Target, a bacterial plasmid stabilization protein: MVWIVQLARSAKRTLDRAPARDRARLIEALAAMADNPFGGDIGRLKNQPATFRRRVGAFRIFFDVDPDRQVVAVVDIRRRTSATY

Starting binder, a nanobody: QVQLQESGGGLVQPGGSLRLSCAASGSISNAYFMGWYRQAPGKQREPVAISTIVGITLYAEPVKGRFTISRDNAQNKVYLQMNSLKPEDTAVYYCWLLGLGSSDISWGQGTQVTVSS

Predicted starting complex, target first:
């Protein structure tokens, strides 16, 4: 089943600003989500703006799924750079 | 904002072929996703084919092996080659883009494909 991927403004901004190698990896992950939104390293979230999180290297893709419209709605993409201290 | 216009639809017999074109009003070189979806009378729209900027393509199961999506960045066009057409392929076909300028998907007006004896 093929899904339509939608990007919120913040998610698109992160994608546009990512280094080229990271952007290619993120686009590959988004393509995999268009094929199967739950096929990767997925975590379910509670009390968050998005229901799910997919890990992609140093990045996290936050998304919801609308089965009735076959849409994967990407709410945010964040670089996980939180240091130890 | 990029505007899209589909063409190439028409009436064709089962087993025939059509090539749909989608002309964009601006550059498509930075579109992360491009694709086609279709809507038959009385049905929900459905994705048909997706092409990504990194060279990955995806096809809906009913069209695998029969349809081929391609892009021409120099001419700002996206194509859908449709072979071995069946009556079930009868629908309005729309192209769409993701990743140009805004976060919104740009949509075309659609082109009618009718497969009938």

The site is a largely helical face of the target, bordered by a strand and the chain's N-terminus. At the start, binder Y32 and F33 in CDR1 rest on target L15, R23, I27, L30 and A31. CDR2 reaches from target A24 to D35, and CDR3 lies near target L7 and K12. Numbering is sequential along each chain, with no antibody scheme, and every swap is in the binder. All structures and binding effects here are computed predictions, and none comes from an experiment.

Does I56→W reduce the binder's predicted affinity for the target?

Result: Yes, sharply. In CDR2, I56 packs against target E28 and A31, and with tryptophan there the complex has no reliable placement. The large indole ring may not fit against this helix. The starting design remains the running best.

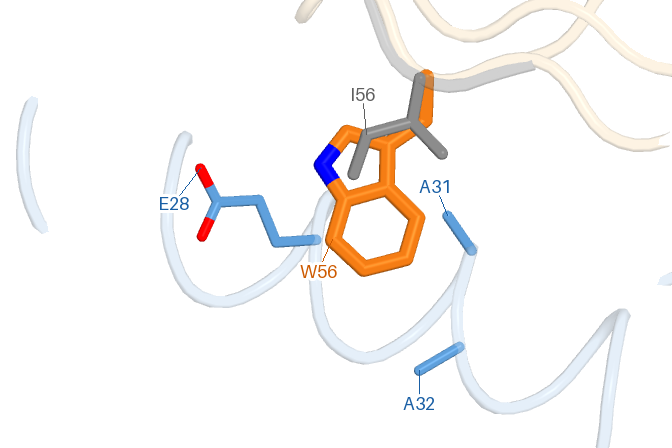
I56→W beside target E28, A31 and A32, with the old side chain gray, the new one orange and target residues blue. Dashes in these pictures mark polar contacts in a single prediction; the text goes by what most predictions agree on, which may be fewer bonds.

How does binding shift, if at all, with I50→R/I105→F?

Result: The prediction shifts far downward. I50 in CDR2 rests on target V2, while I105 in CDR3 only grazes the target's strand. No dependable complex emerges. A charge in a nonpolar contact could be costly, but the two swaps cannot be separated.

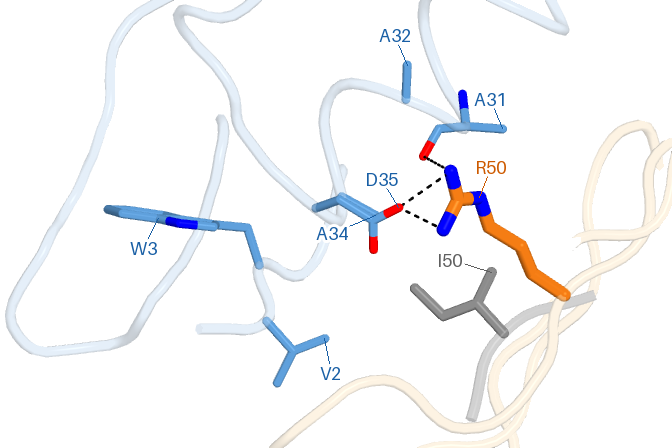
I50→R near target V2, W3, A31 and D35.

What consequence does S103→G have for binding?

Result: Predicted binding becomes stronger, and this candidate becomes the running best. In CDR3, serine brushes target L7, A8, R9 and K12, and glycine brushes only L7 and K12. Elsewhere, binder Y32 gains packing on target K12. The loop may settle differently, though the contacts at 103 do not explain the gain.

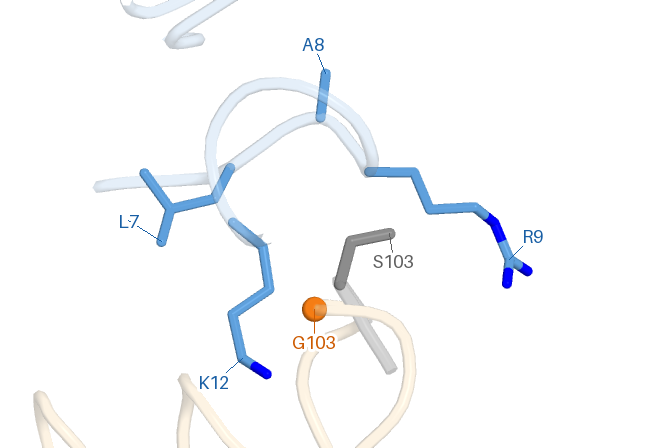
S103→G near target L7, A8, R9 and K12.

Is binding impaired by L58→Q/G99→A/L100→P/G103→S?

Result: Yes, it is predicted to be severely impaired, with no convincing bound arrangement. The candidate replaces L58, which packs on target A34 and D35, and alters CDR3 around G99, whose backbone hydrogen-bonds to target K12. Proline may constrain that loop, and restoring S103 undoes the previous gain, but no single cause is isolated.

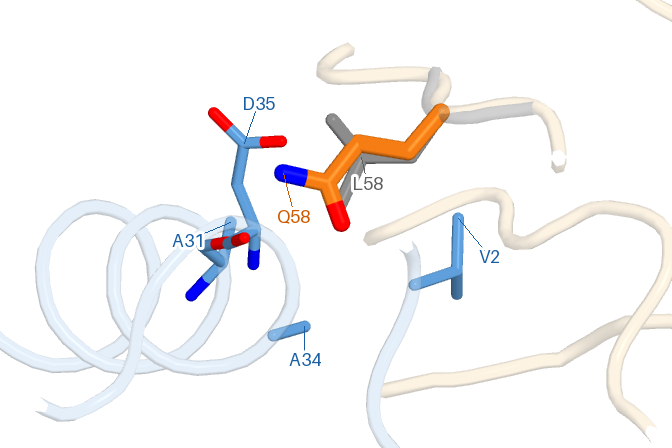
L58→Q, laid onto the earlier design's pose, near target V2, A31, A34 and D35.

Suppose L58→K/G99→L/L100→K/S102→D were introduced. What would happen to binding?

Result: It would likely improve, and all four swaps enter the running best. K58 trades leucine's contact with target A34 for packing on M1 and A31, and adds a salt bridge to target D35. In CDR3, L99 keeps the backbone hydrogen bond to target K12 and D102 adds another. K100 sits near target R23, a potentially repulsive pairing. Binder I50 also moves from target V2 to M1. The new polar bonds plausibly help, but the credit belongs to the group.

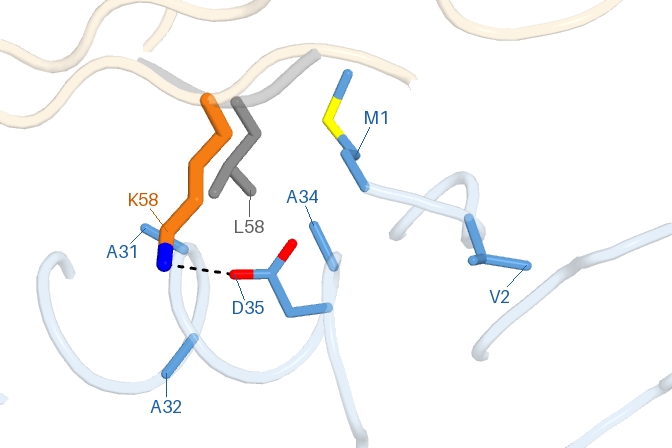
L58→K near target M1, A31, A34 and D35.

What's the likely effect of S29→A?

Result: Likely no real change. Neither side chain at this CDR1 position makes lasting contact with the target, so the hydroxyl appears dispensable. The running best keeps S29.

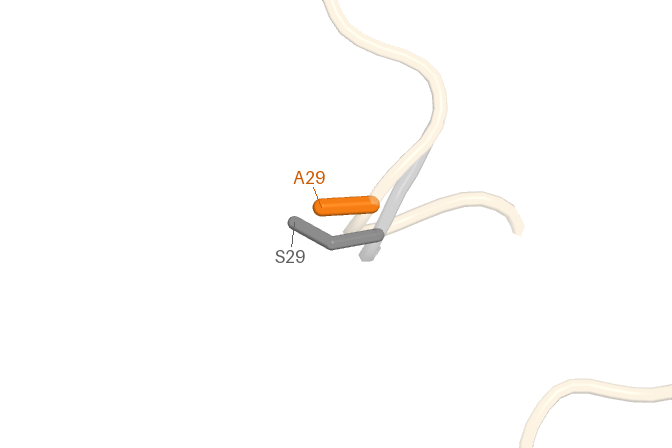
S29→A, with no target residue close enough to be drawn.

Does Y32→L/T52→S/I56→R/G101→N reduce predicted affinity?

Result: Yes, greatly, and the binder has no trustworthy position on the target. Y32 packs on target K12, L15, D16, R23 and I27 and hydrogen-bonds to D16. Leucine has neither its broad ring nor its hydroxyl, making this swap a suspect. However, the others also alter contact residues: T52 lies on target I27, I56 lies on E28, and the G101 backbone bonds to D16.

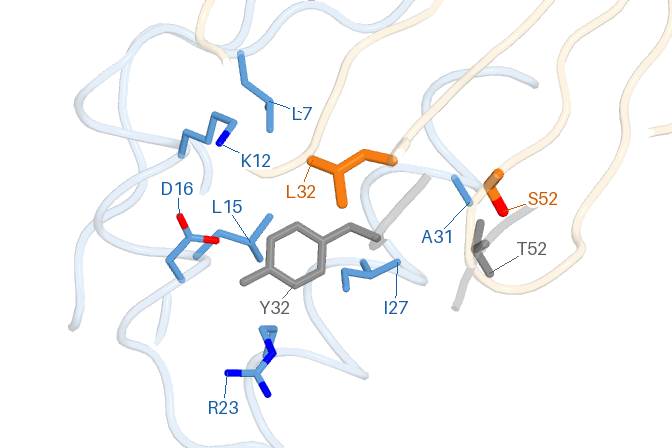
Y32→L/T52→S among target K12, L15, D16, R23 and I27.

Which way, if any, does binding shift with G103→D/I105→D?

Result: It shifts upward in the prediction, and both swaps join the running best. Where glycine only skims target K12, D103 packs on target R9 and forms a salt bridge with R13. Position 105 has no steady contact before or after, and binder F33 picks up packing on target A31. A more acidic CDR3 may suit this basic helix, although the gain cannot be assigned to the bridge.

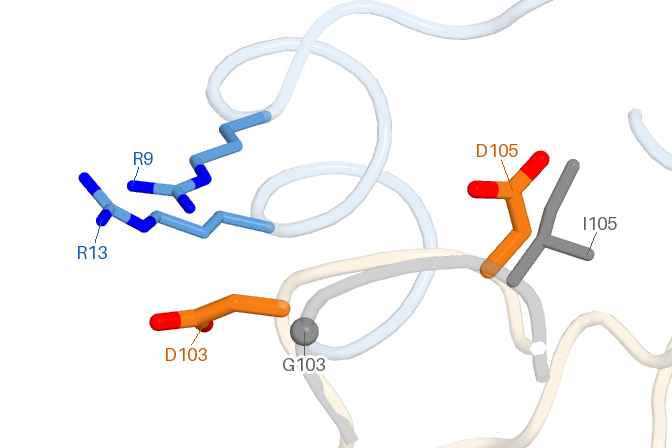
G103→D/I105→D with target R9 and R13.

What consequence does I50→W/T52→K/K100→Y/G101→N have for binding?

Result: Predicted binding becomes much weaker, and no credible complex forms. I50 and T52 rest on target M1 and I27, where larger side chains may crowd the interface. G101, which bonds to target D16, changes too. Removing the positive charge of K100 near target R23 does not rescue the combination.

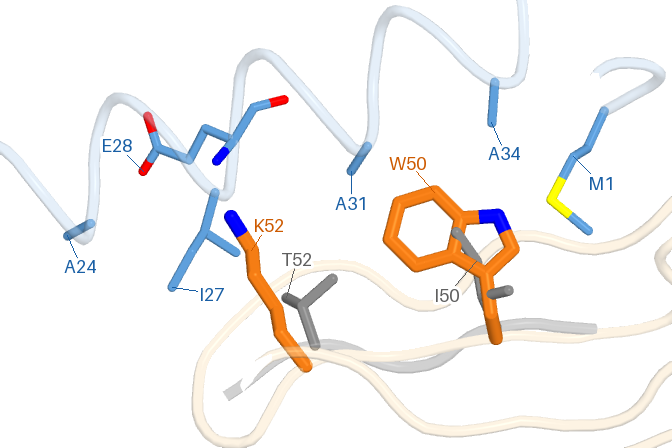
I50→W/T52→K, laid onto the earlier design's pose, near target M1, I27, E28 and A31.

Is binding impaired by T52→L/D104→R?

Result: Yes, heavily, according to a prediction that leaves the binder's placement uncertain. D104 in CDR3 forms a salt bridge with target R9, and arginine would turn that attraction into repulsion. Leucine also adds bulk where T52 meets target I27. Either or both could be responsible.

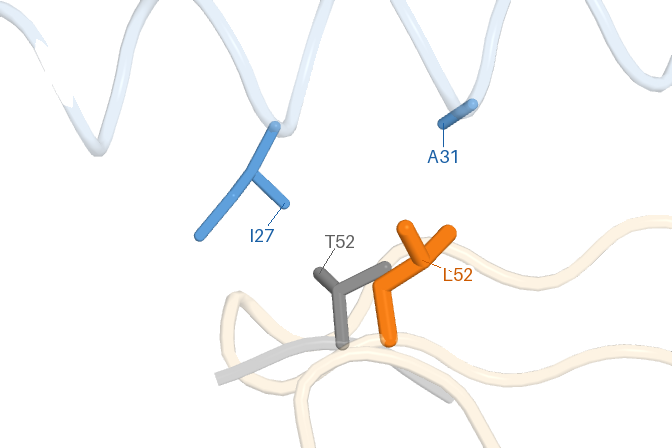
T52→L beside target I27 and A31.

Suppose the binder carried F33→V/L98→M/G101→H/D104→E. What would happen to binding?

Result: It would probably weaken a great deal. The smaller V33 loses all of phenylalanine's packing on target I27, L30 and A31. E104 keeps its charge but loses the bridge to target R9, which binder D103 takes up. M98 contacts target L7 in place of K12, and H101 adds packing and a hydrogen bond at target D16. The losses seem to outweigh these additions.

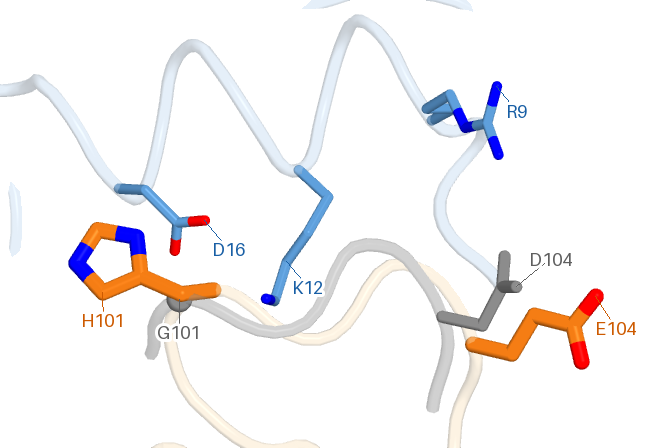
G101→H/D104→E with target R9, K12 and D16.

What's the likely effect of Y59→F?

Result: Likely little difference. This CDR2 residue hydrogen-bonds to target M1 backbone to backbone, and phenylalanine does the same, so the hydroxyl seems unnecessary. The running best keeps Y59.

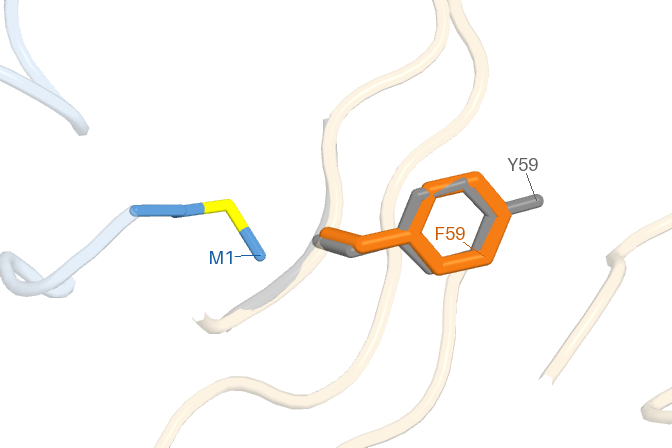
Y59→F beside target M1.

Does D103→T reduce predicted affinity?

Result: No, it leaves it about as it is. Threonine still packs on target R9 but gives up the salt bridge to R13. That bridge therefore appears optional, and the earlier gain may owe more to packing here or to D105. The running best keeps D103.

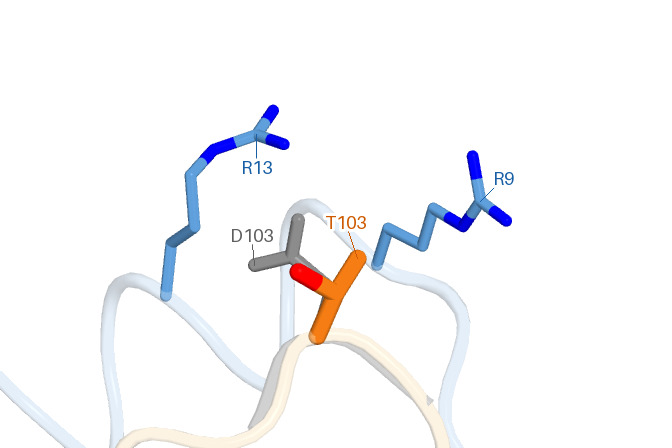
D103→T with target R9 and R13.

How does binding shift, if at all, with Y32→W/I56→W/Y59→F/G101→V?

Result: It is predicted to fall steeply, with no reliable docking. I56→W, beside target E28, was very damaging alone in the starting design and may be enough here, whereas Y59→F alone was neutral. This reveals little about enlarging Y32 or adding a branched side chain at 101, both next to target D16.

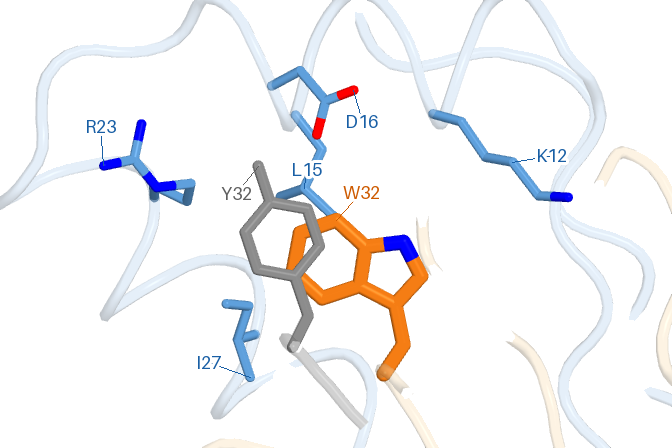
Y32→W among target K12, L15, D16, R23 and I27.

What consequence does F33→M/I56→S/L99→F/D103→K have for binding?

Result: Predicted binding becomes weaker. M33 holds target I27 and A31 but loses L30, and S56 exchanges packing on target E28 for a hydrogen bond. F99 retains the backbone bond to target K12, while K103 loses the R13 bridge and hardly meets R9. Binder V54 also comes away from target A24 and I27. Thinner nonpolar packing and a positive charge beside arginines are both plausible costs.

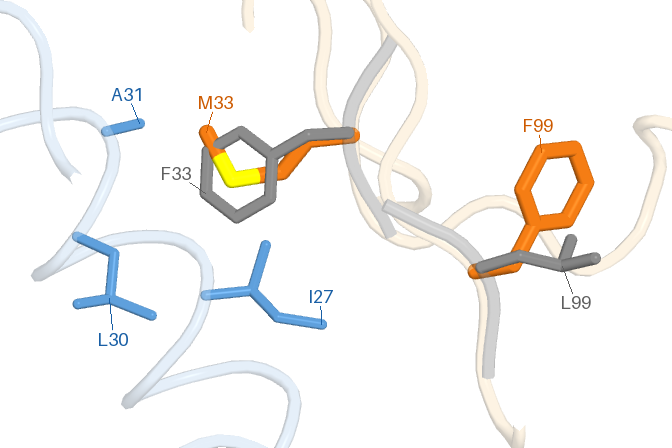
F33→M/L99→F with target I27, L30 and A31.

Is binding impaired by Y32→N/F33→W?

Result: Yes, drastically in the prediction, which yields no dependable complex. Both CDR1 rings change at once. Asparagine is probably too small to cover tyrosine's patch around target L15, R23 and I27, and tryptophan may be too large against L30 and A31. Their separate effects are unknown.

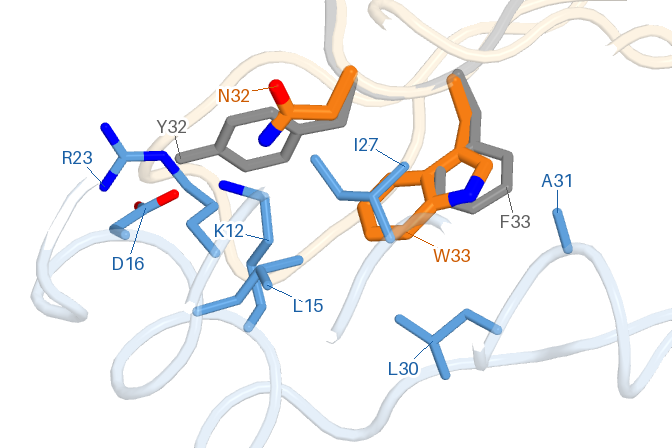
Y32→N/F33→W, laid onto the earlier design's pose, near target L15, D16, R23, I27, L30 and A31.

Suppose Y59→R/L98→I were introduced. What would happen to binding?

Result: Probably little change at all. R59 preserves the backbone bond to target M1, again suggesting that the side chain matters little. I98 keeps leucine's contact with target K12 and adds L7. Binder D103 and D105 gain bonds to target K12, while Y32 and L99 lose contacts with it, perhaps an even trade. Neither swap is carried forward.

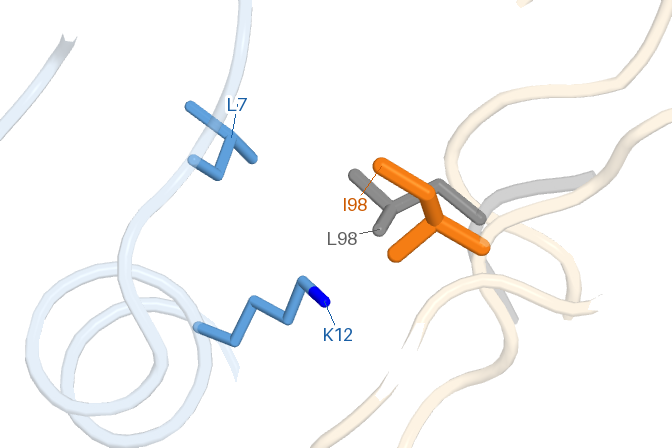
L98→I beside target L7 and K12.

What's the likely effect of I53→L/I56→G/L99→Y/K100→N?

Result: Likely a large loss in binding. L53 packs more fully on target I27, Y99 keeps the backbone bond to K12, and N100 removes the like charge near R23. However, G56 has no side chain to rest on target E28. Binder V54 also loses target I27, Y32 loses K12, and the bridge from D103 to R13 disappears. Hollowing out position 56 may loosen the interface, though this candidate cannot show that alone.

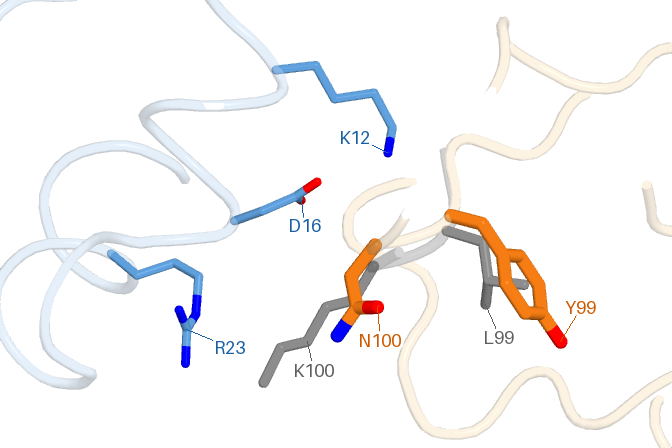
L99→Y/K100→N near target K12, D16 and R23.

The overall best is the eighth candidate, which carries L58→K/G99→L/L100→K/S102→D/S103→D/I105→D relative to the start. It is predicted to bind far better than the starting design, and its interface is modelled with confidence.

Final design: QVQLQESGGGLVQPGGSLRLSCAASGSISNAYFMGWYRQAPGKQREPVAISTIVGITKYAEPVKGRFTISRDNAQNKVYLQMNSLKPEDTAVYYCWLLLKGDDDDSWGQGTQVTVSS

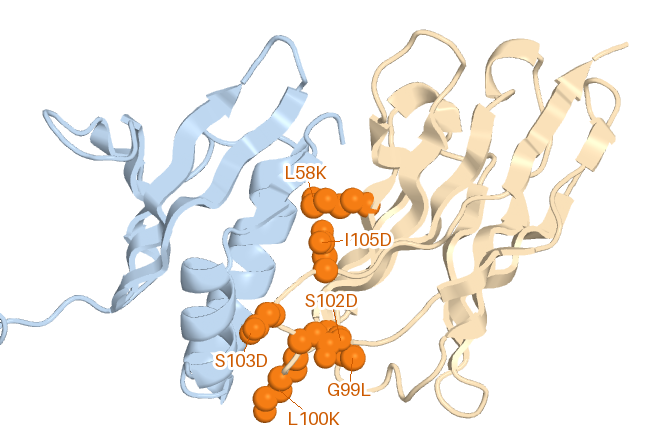
The final complex, with the target pale blue, the binder pale orange and the side chains that differ from the start as orange spheres.

The predictions favor a binder with close-fitting packing on the target's helices and charged partners around it. Binder Y32 supplies a ring across target K12, L15, R23 and I27 and a hydrogen bond to D16, while F33 covers I27, L30 and A31. Modest, uncharged side chains at binder 50, 52, 54 and 56 fit target M1, A24, I27 and E28, and framework Y37 and P47 meet target I4. Every candidate that changed 32, 33, 50, 52 or 56 fared worse, although only I56→W was tested alone.

Around that core, the predictions favor lysine at binder 58 facing target D35, and an acidic CDR3 facing target R9, K12 and R13. D104 pairs with target R9, and the backbones of binder 99, 101 and 102 bond to target K12 and D16. Glycine is the safest choice at 101, though its replacements always came with other swaps. Position 103 accepts aspartate or threonine, and 29, 59 and 98 tolerate the swaps seen in the neutral candidates. The changes to avoid, on these predictions, are tryptophan at 56 and, less certainly, replacing the CDR1 rings, crowding or hollowing the CDR2 contacts, and putting positive charge at 103 or 104.